The starting design was a 63-residue minibinder set against a DUF1036 domain-containing protein from Niveibacterium, possibly a single domain of it.

Target: MCTLLPVACSNGQPELAQAIEGCRRGVRFDAKQRSALDSTKAFVACVDSHAGKDGQRLFAEKRAIFDALPHHPCEYVGIWAATRSEQHYRMVLDEDGSFRGQAYSDTRQVTSGMTGSWGVAGQRIVWMYDTGLTWPPDINTIRPIGKNAFELDEVDGSTTRYDLLDRSPFERCAPPS

Starting binder: MDEVTNIEVIDDPDDGKRYVRFTWRGVELKVPYSMIEFFAGPDPTIDEIESVIRKYYLHFYLN

Predicted complex (target, then binder):
């Protein structure tokens, strides 16, 4: 057991970070359902081949999170208002596994935008941010609230509350009329 | 503990986009400034940039 930090004792973290950054730039991730599995496999293979032995060992411990990306349950598909502390977002989670997010200032001006891929396995949502953005995958624990709301646990101990605005534009996940 | 050093906001002349460059565990890393703003809000301070990097970027590799 390492005396510094249990998680940080794993060698290979900076090598893995560089491999993920490089592979995100080099492997186009297509969130659409037809190719989401192929994109995930290509990304994983790229990371494995570039991370070195220690990075590969660390990545093997994390690889299962990518199993979520092909899965887009209808209870999370929709147009959502999301709030974390004073941060406000409009999040569109599409049934094809893509997402678009817009952040707003306190004055309700759009301050930034984000696109990428999402997926759910169990009580975890995984996010992969799009081409030109080399952020590693993000993972949140989901707390269901009801059919029109959920919360995500953020890594800093805060939560983000999602309230459903509309699900009707989505062919497969819209309620029958 | 784990140091994030040499934090620098840069404008890349090749693509005209803004990035944050930093050093962590002996490697230089570069992330989109727009991603920092997505988590922190507009015009983040250097301390806010470091906080986003540690909480949301490095968390994947450390946990």

Target and binder were modelled together, so every structure and binding outcome here is a prediction, not a measurement.

The binder's two helices and third strand surrounded the target's loop residue Trp135. From the first helix, Phe38 lay across a target sheet, while at the end of the second, Phe60 and Tyr61 reached target helices. Each mutant was compared with the incumbent, the best design up to that point.

## Mutant 1: K30H and M35W

Binder Lys30 grazed target Thr134, and Met35 nestled among the target's Met114, Tyr129 and Trp135. The pair of substitutions was computed to be highly unfavorable. No reliable pose emerged, though tryptophan may have been too bulky for the methionine's space.

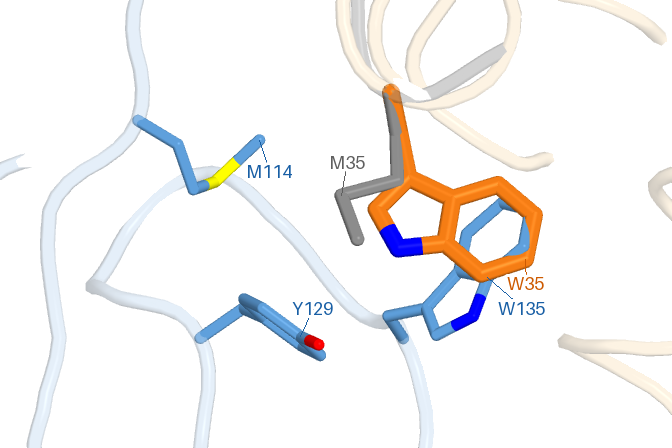
M35W overlaid on the earlier pose by target Met114, Tyr129 and Trp135, with the old side chain gray, the new orange and target residues blue. Throughout, dashed lines are the polar contacts of just the one model drawn; the discussion ignores those that don't recur across predictions.

## Mutant 2: W24F and L29F

In the binder's sheet, Trp24 rested against target Gln13, while Leu29 had no lasting contact. The modelled interaction became much weaker. The complex could not be placed with confidence, leaving no contacts to explain the loss.

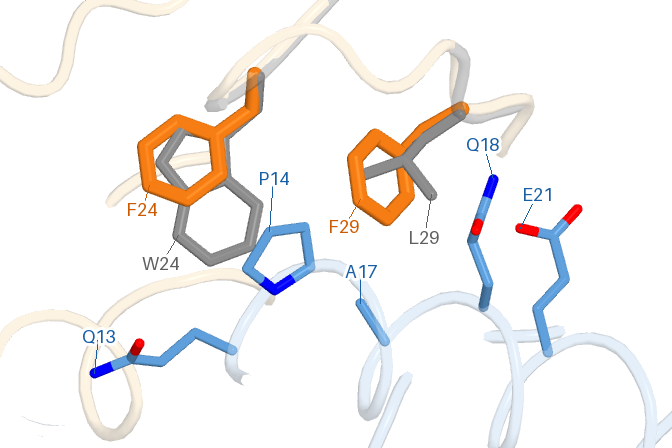
W24F and L29F overlaid on the earlier pose near target Gln13, Ala17 and Glu21.

## Mutant 3: D12S and Y56R

Binder Asp12 made no stable contact; Tyr56, in the second helix, leaned on target Trp135 and shared a backbone hydrogen bond with it. This mutant was computed to be favorable and became the incumbent, carrying both substitutions forward.

Ser12 stayed out of contact, but Arg56 formed salt bridges with target Asp138, Glu154 and Asp156 and touched Val155. Pairing with this acidic cluster probably outweighed repulsion from the target's nearby Arg84.

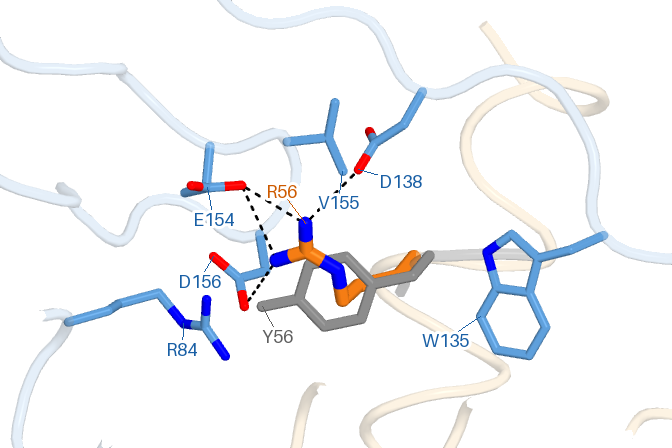
Y56R among target Arg84, Asp138, Glu154 and Asp156.

## Mutant 4: R56K and F60G

Binder Arg56 bridged the acidic cluster, and Phe60 sat among target Ile20, Lys62, Ile65, Pro136, Pro137 and Ile139. Replacing both greatly weakened the modelled interaction.

The pose shifted, Lys56 missed target Asp156, and Gly60 made only a backbone hydrogen bond to target Trp135. Losing a buried ring was probably costly, although lysine may have contributed.

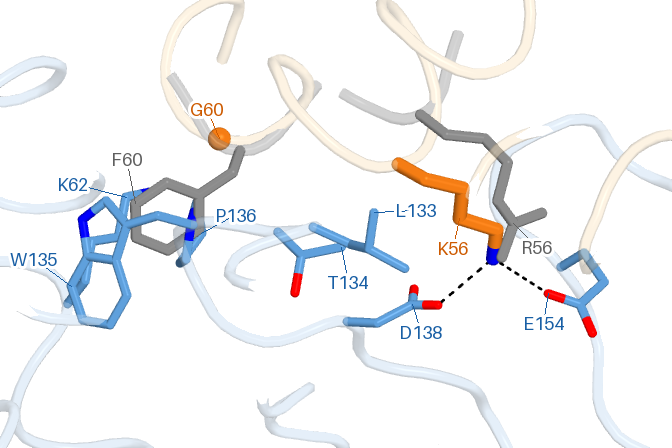
R56K and F60G near target Lys62, Trp135, Asp138 and Glu154.

## Mutant 5: R25K and R56A

The binder's loop residue Arg25 hydrogen-bonded to target Gln13, and Arg56 held its salt bridges. The computed effect was strongly unfavorable. Lys25 preserved the hydrogen bond, whereas Ala56 merely brushed target Trp135, pointing to the lost charge pairing as the likely cause.

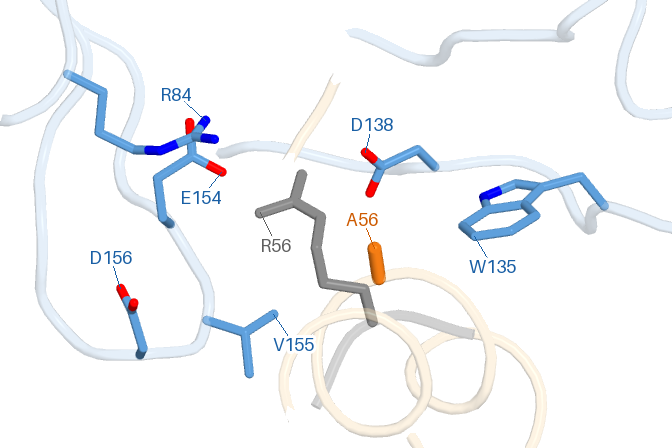
R56A beside target Trp135, Asp138, Glu154 and Asp156.

## Mutant 6: A40L and Y61F

Binder Ala40 skimmed target Gln87, while Tyr61 met the target's Gln13, Leu16, Ala17 and Pro136. The modelled interaction was essentially unchanged, and the incumbent stayed. Leu40 remained peripheral; Phe61 kept the tyrosine's partners and added target Ile20, suggesting that the hydroxyl was dispensable in this pose.

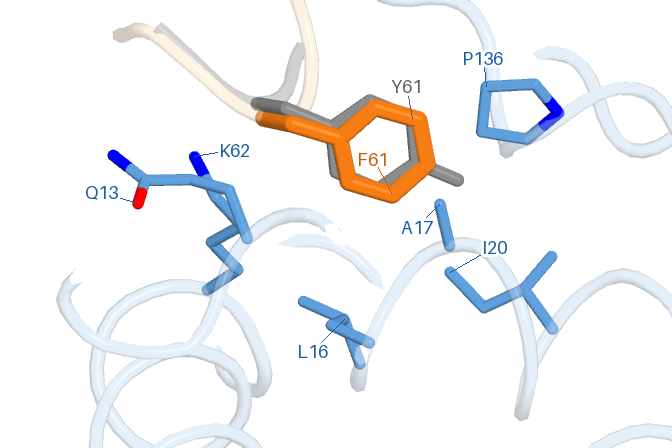
Y61F near target Gln13, Leu16, Ala17, Ile20 and Pro136.

## Mutant 7: V27Q and P32L

On the binder's third strand, Val27 touched target Pro14 and Pro32 touched target Gly132. Together the substitutions were computed to be very unfavorable. Neither new residue held a contact, and binder Trp24 and Arg25 lost target Gln13. Either added polarity or the loss of proline's rigidity could have unseated this edge.

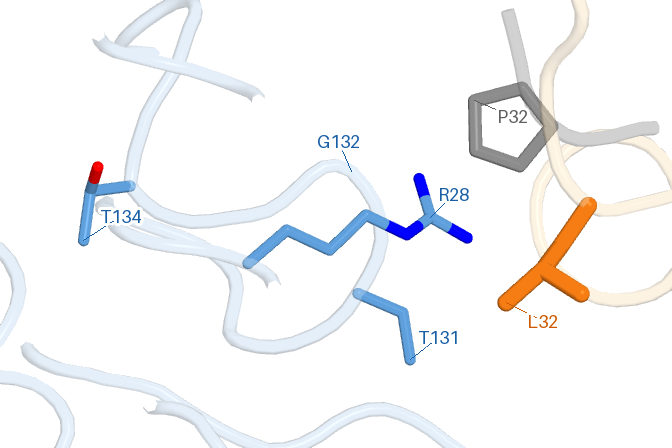
P32L near target Thr131, Gly132 and Thr134.

## Mutant 8: V27W and I36D

Binder Val27 adjoined target Pro14, and Ile36, in the first helix, lay against target Trp135. The modelled interaction weakened sharply, and no dependable pose was found. A carboxylate beside the indole would plausibly be costly, as might extra bulk at position 27.

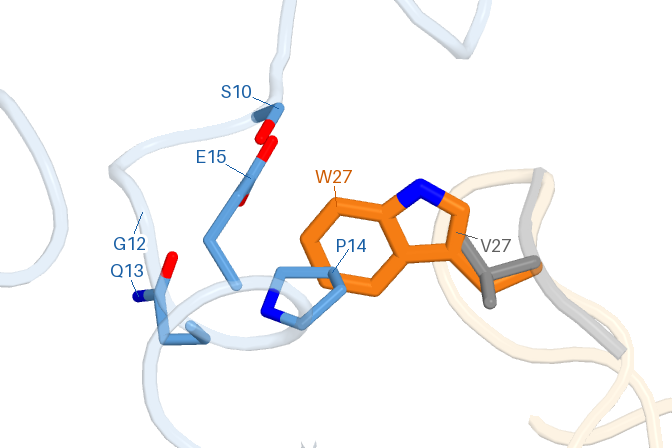
V27W overlaid on the earlier pose near target Gln13 and Pro14.

## Mutant 9: W24Y and Y57L

Binder Trp24 contacted target Gln13, while Tyr57, in the second helix, covered target Trp135 and Pro136. This combination was computed to be markedly unfavorable. The binder moved and neither replacement kept a stable contact, perhaps because smaller side chains could not fill the same spaces.

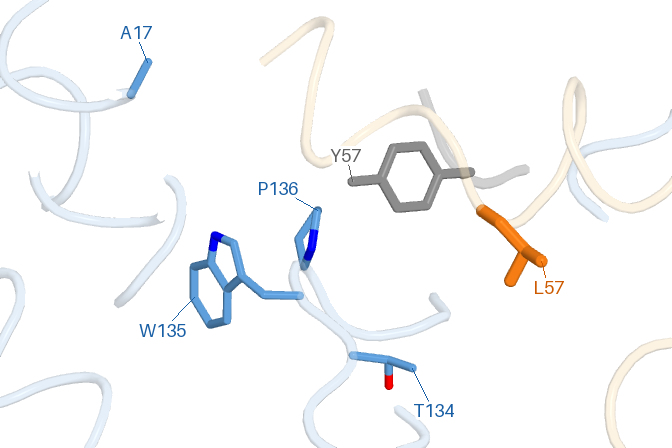
Y57L near target Trp135 and Pro136.

## Mutant 10: G41E and Y61R

Binder Gly41, in a loop, scarcely reached target Gln87; Tyr61 lay between target Pro136 and the helix bearing Leu16. The mutant's modelled interaction was far weaker. Glu41 gained nothing, and Arg61 only grazed target Lys62. A charged side chain probably suited the ring's largely nonpolar site poorly.

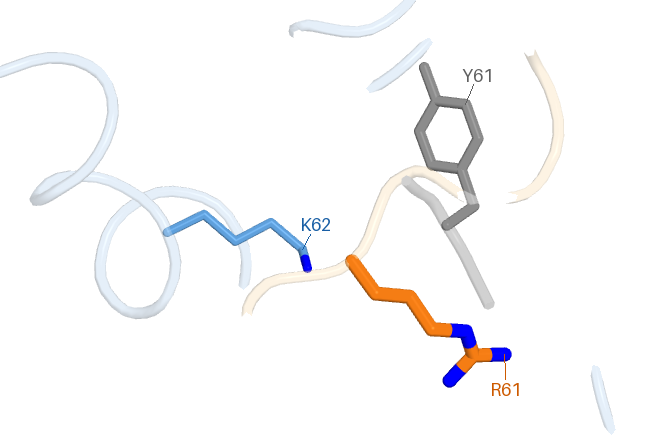
Y61R near target Lys62, with the old binder overlaid on the new pose.

## Mutant 11: M35I and L62A

Binder Met35 contacted target Met114, Tyr129, Gly132 and Trp135, and Leu62 lightly touched target Gln13. The change was computed to be unfavorable. Ile35 retained all but Gly132, while Ala62 had no steady partner. Branched isoleucine may have fitted less well than flexible methionine, but the two effects could not be separated.

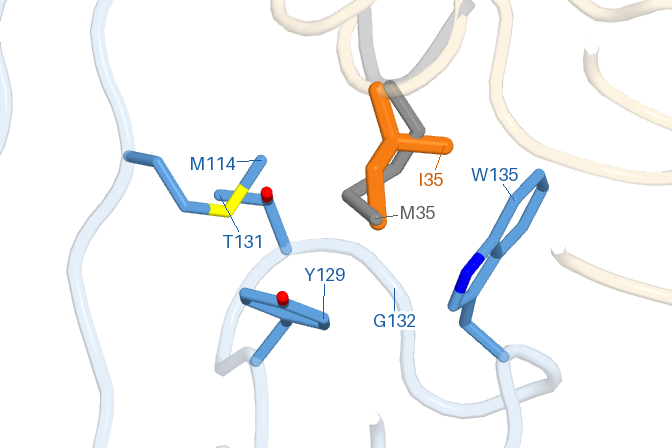
M35I among target Met114, Tyr129, Gly132 and Trp135.

## Mutant 12: R21K and L29F

Neither Arg21, on the binder's second strand, nor Leu29, on its third, had a persistent target contact. The modelled interaction grew stronger, and both substitutions entered the new incumbent.

Lys21 remained uninvolved, but Phe29 reached target Ala17, Ile20 and Glu21. Binder Trp24 moved to target Leu16 and Ala17, and Val27 exchanged target Pro14 for Ala17, Gln18 and Glu21. The ring probably helped seat the sheet along this helix. L29F had also appeared in mutant 2, so any benefit apparently depended on its surroundings, such as Trp24 or Arg56.

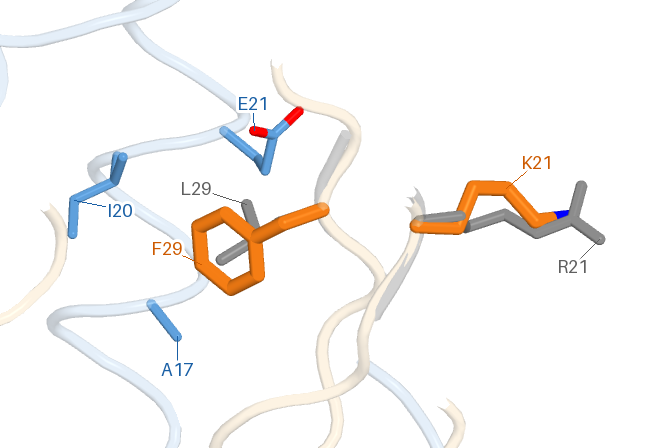
L29F and R21K, with target Ala17, Ile20 and Glu21 drawn and the old binder overlaid on the new pose.

## Mutant 13: V27R and Y61F

Binder Val27 now lay along the target helix at Ala17, and Tyr61 met target Ile20, Phe43 and Pro136. The computed outcome was highly unfavorable. The pose shifted and both positions lost contact. Since Y61F had been tolerated earlier, arginine was the likelier cause, although the tyrosine's environment had since changed.

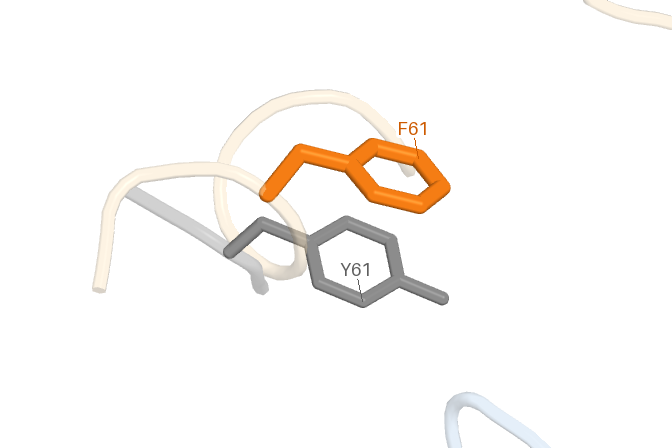
Y61F with the old binder overlaid on the new pose and no target residue near enough to draw.

## Mutant 14: V27Q and F39L

Binder Val27 touched target Ala17, Gln18 and Glu21; Phe39 rested on target Trp135 and made a backbone hydrogen bond to target Arg84. A much weaker modelled interaction resulted. Leu39 kept both contacts, but Gln27 left its partners and binder Trp24 lost its own, again suggesting that glutamine fitted poorly.

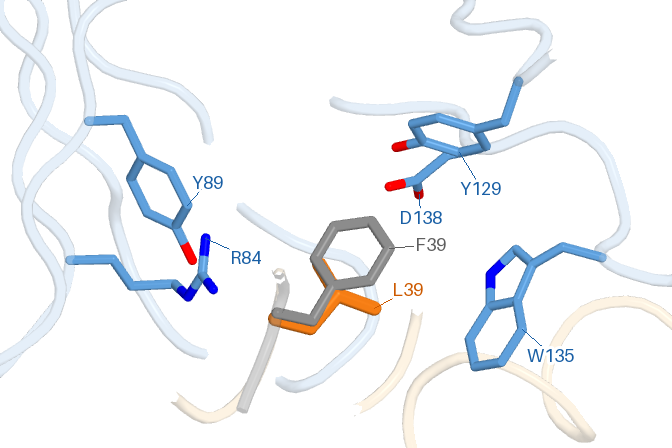
F39L near target Arg84 and Trp135.

## Mutant 15: V52I and Y61N

In the binder's second helix, Val52 abutted target Trp135, and Tyr61 lay among target Ile20, Phe43 and Pro136. These substitutions were computed to be strongly unfavorable. Ile52 still met the tryptophan, whereas Asn61 made only a backbone hydrogen bond to target Gln13, probably a poor exchange for aromatic packing.

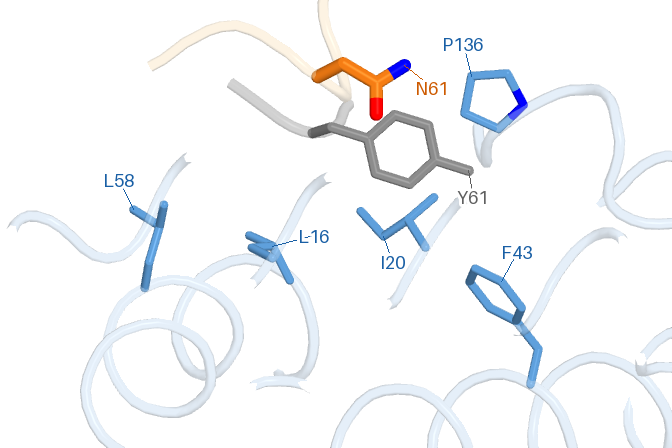
Y61N near target Ile20, Phe43 and Pro136.

## Mutant 16: V27I and F38L

Binder Val27 sat against the target's Ala17 helix, while Phe38 covered target Tyr89, Gly101, Ala103, Gly113 and Met114. The modelled interaction weakened greatly.

Ile27 kept the valine's partners. Leu38 retained target Tyr89, including a backbone hydrogen bond, and reached Tyr129, but lost the rest. Glycine and alanine leave a shallow floor on a sheet, which a flat ring probably covered better.

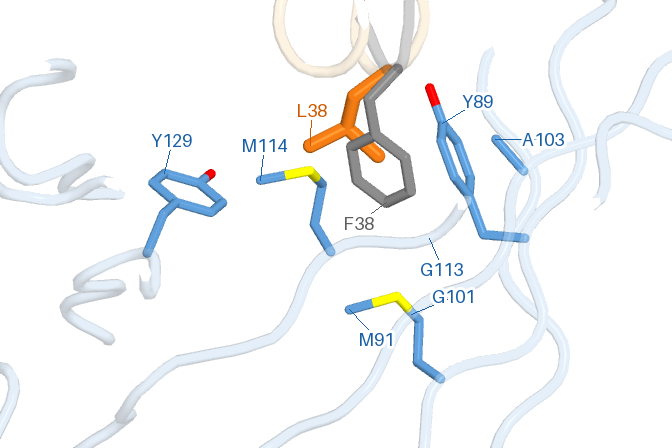
F38L over target Tyr89, Gly101, Ala103, Gly113 and Met114.

## Mutant 17: F29H and F38Y

Binder Phe29 touched target Ala17, Ile20 and Glu21, and Phe38 occupied the shallow sheet site. Making both rings more polar was computed to be very unfavorable. His29 lost its contacts, while Tyr38 lost only target Gly113. Detachment at position 29 seemed the likelier cause, though the added hydroxyl may also have hurt.

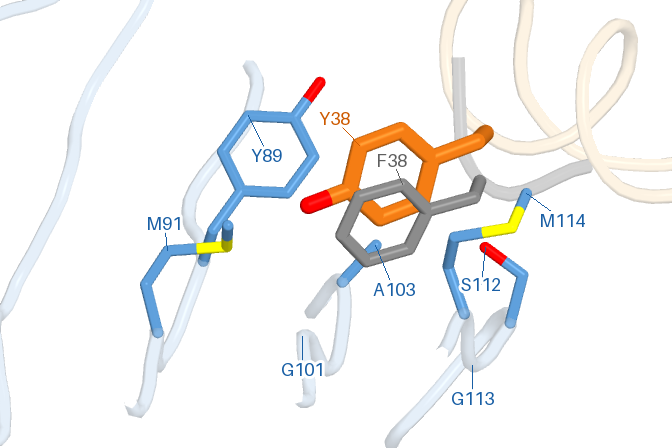
F38Y over target Tyr89, Gly101, Ala103, Gly113 and Met114.

## What the predictions favored

The best design was mutant 12, carrying D12S, R21K, L29F and Y56R. Its modelled interaction was far stronger than the starting design's, and its interface was predicted with confidence.

Final binder: MDEVTNIEVIDSPDDGKRYVKFTWRGVEFKVPYSMIEFFAGPDPTIDEIESVIRKRYLHFYLN

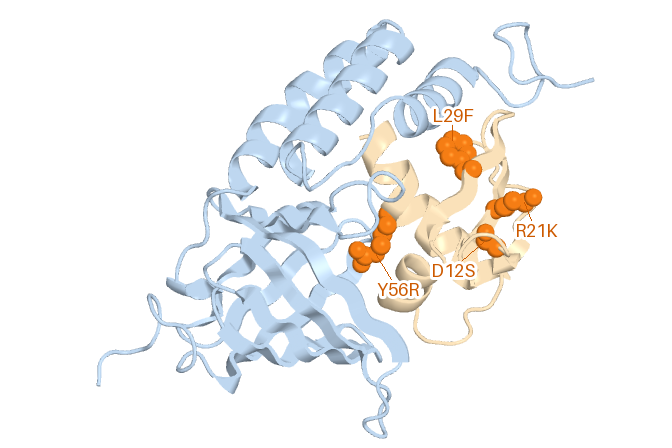
The final complex, with the target pale blue, the binder pale orange and side chains differing from the start as orange spheres.

Because substitutions came in pairs, individual preferences remained inferences. The predictions favored enclosing target Trp135 with nonpolar and aromatic side chains, here binder Val31, Met35, Ile36, Phe39, Val52 and Tyr57. They favored arginine at binder position 56, facing target Asp138, Glu154 and Asp156, and phenylalanine at 38, over the target's glycine-rich sheet. The target helices were best met by binder Trp24, a compact valine at 27, phenylalanine at 29, and aromatic rings at 60 and 61.

The predictions argued against charged or polar side chains at binder positions 27, 29, 36 and 61, against tryptophan at 27 or 35, against shrinking the rings at 24, 38, 57 or 60, and against removing the positive charge at 56.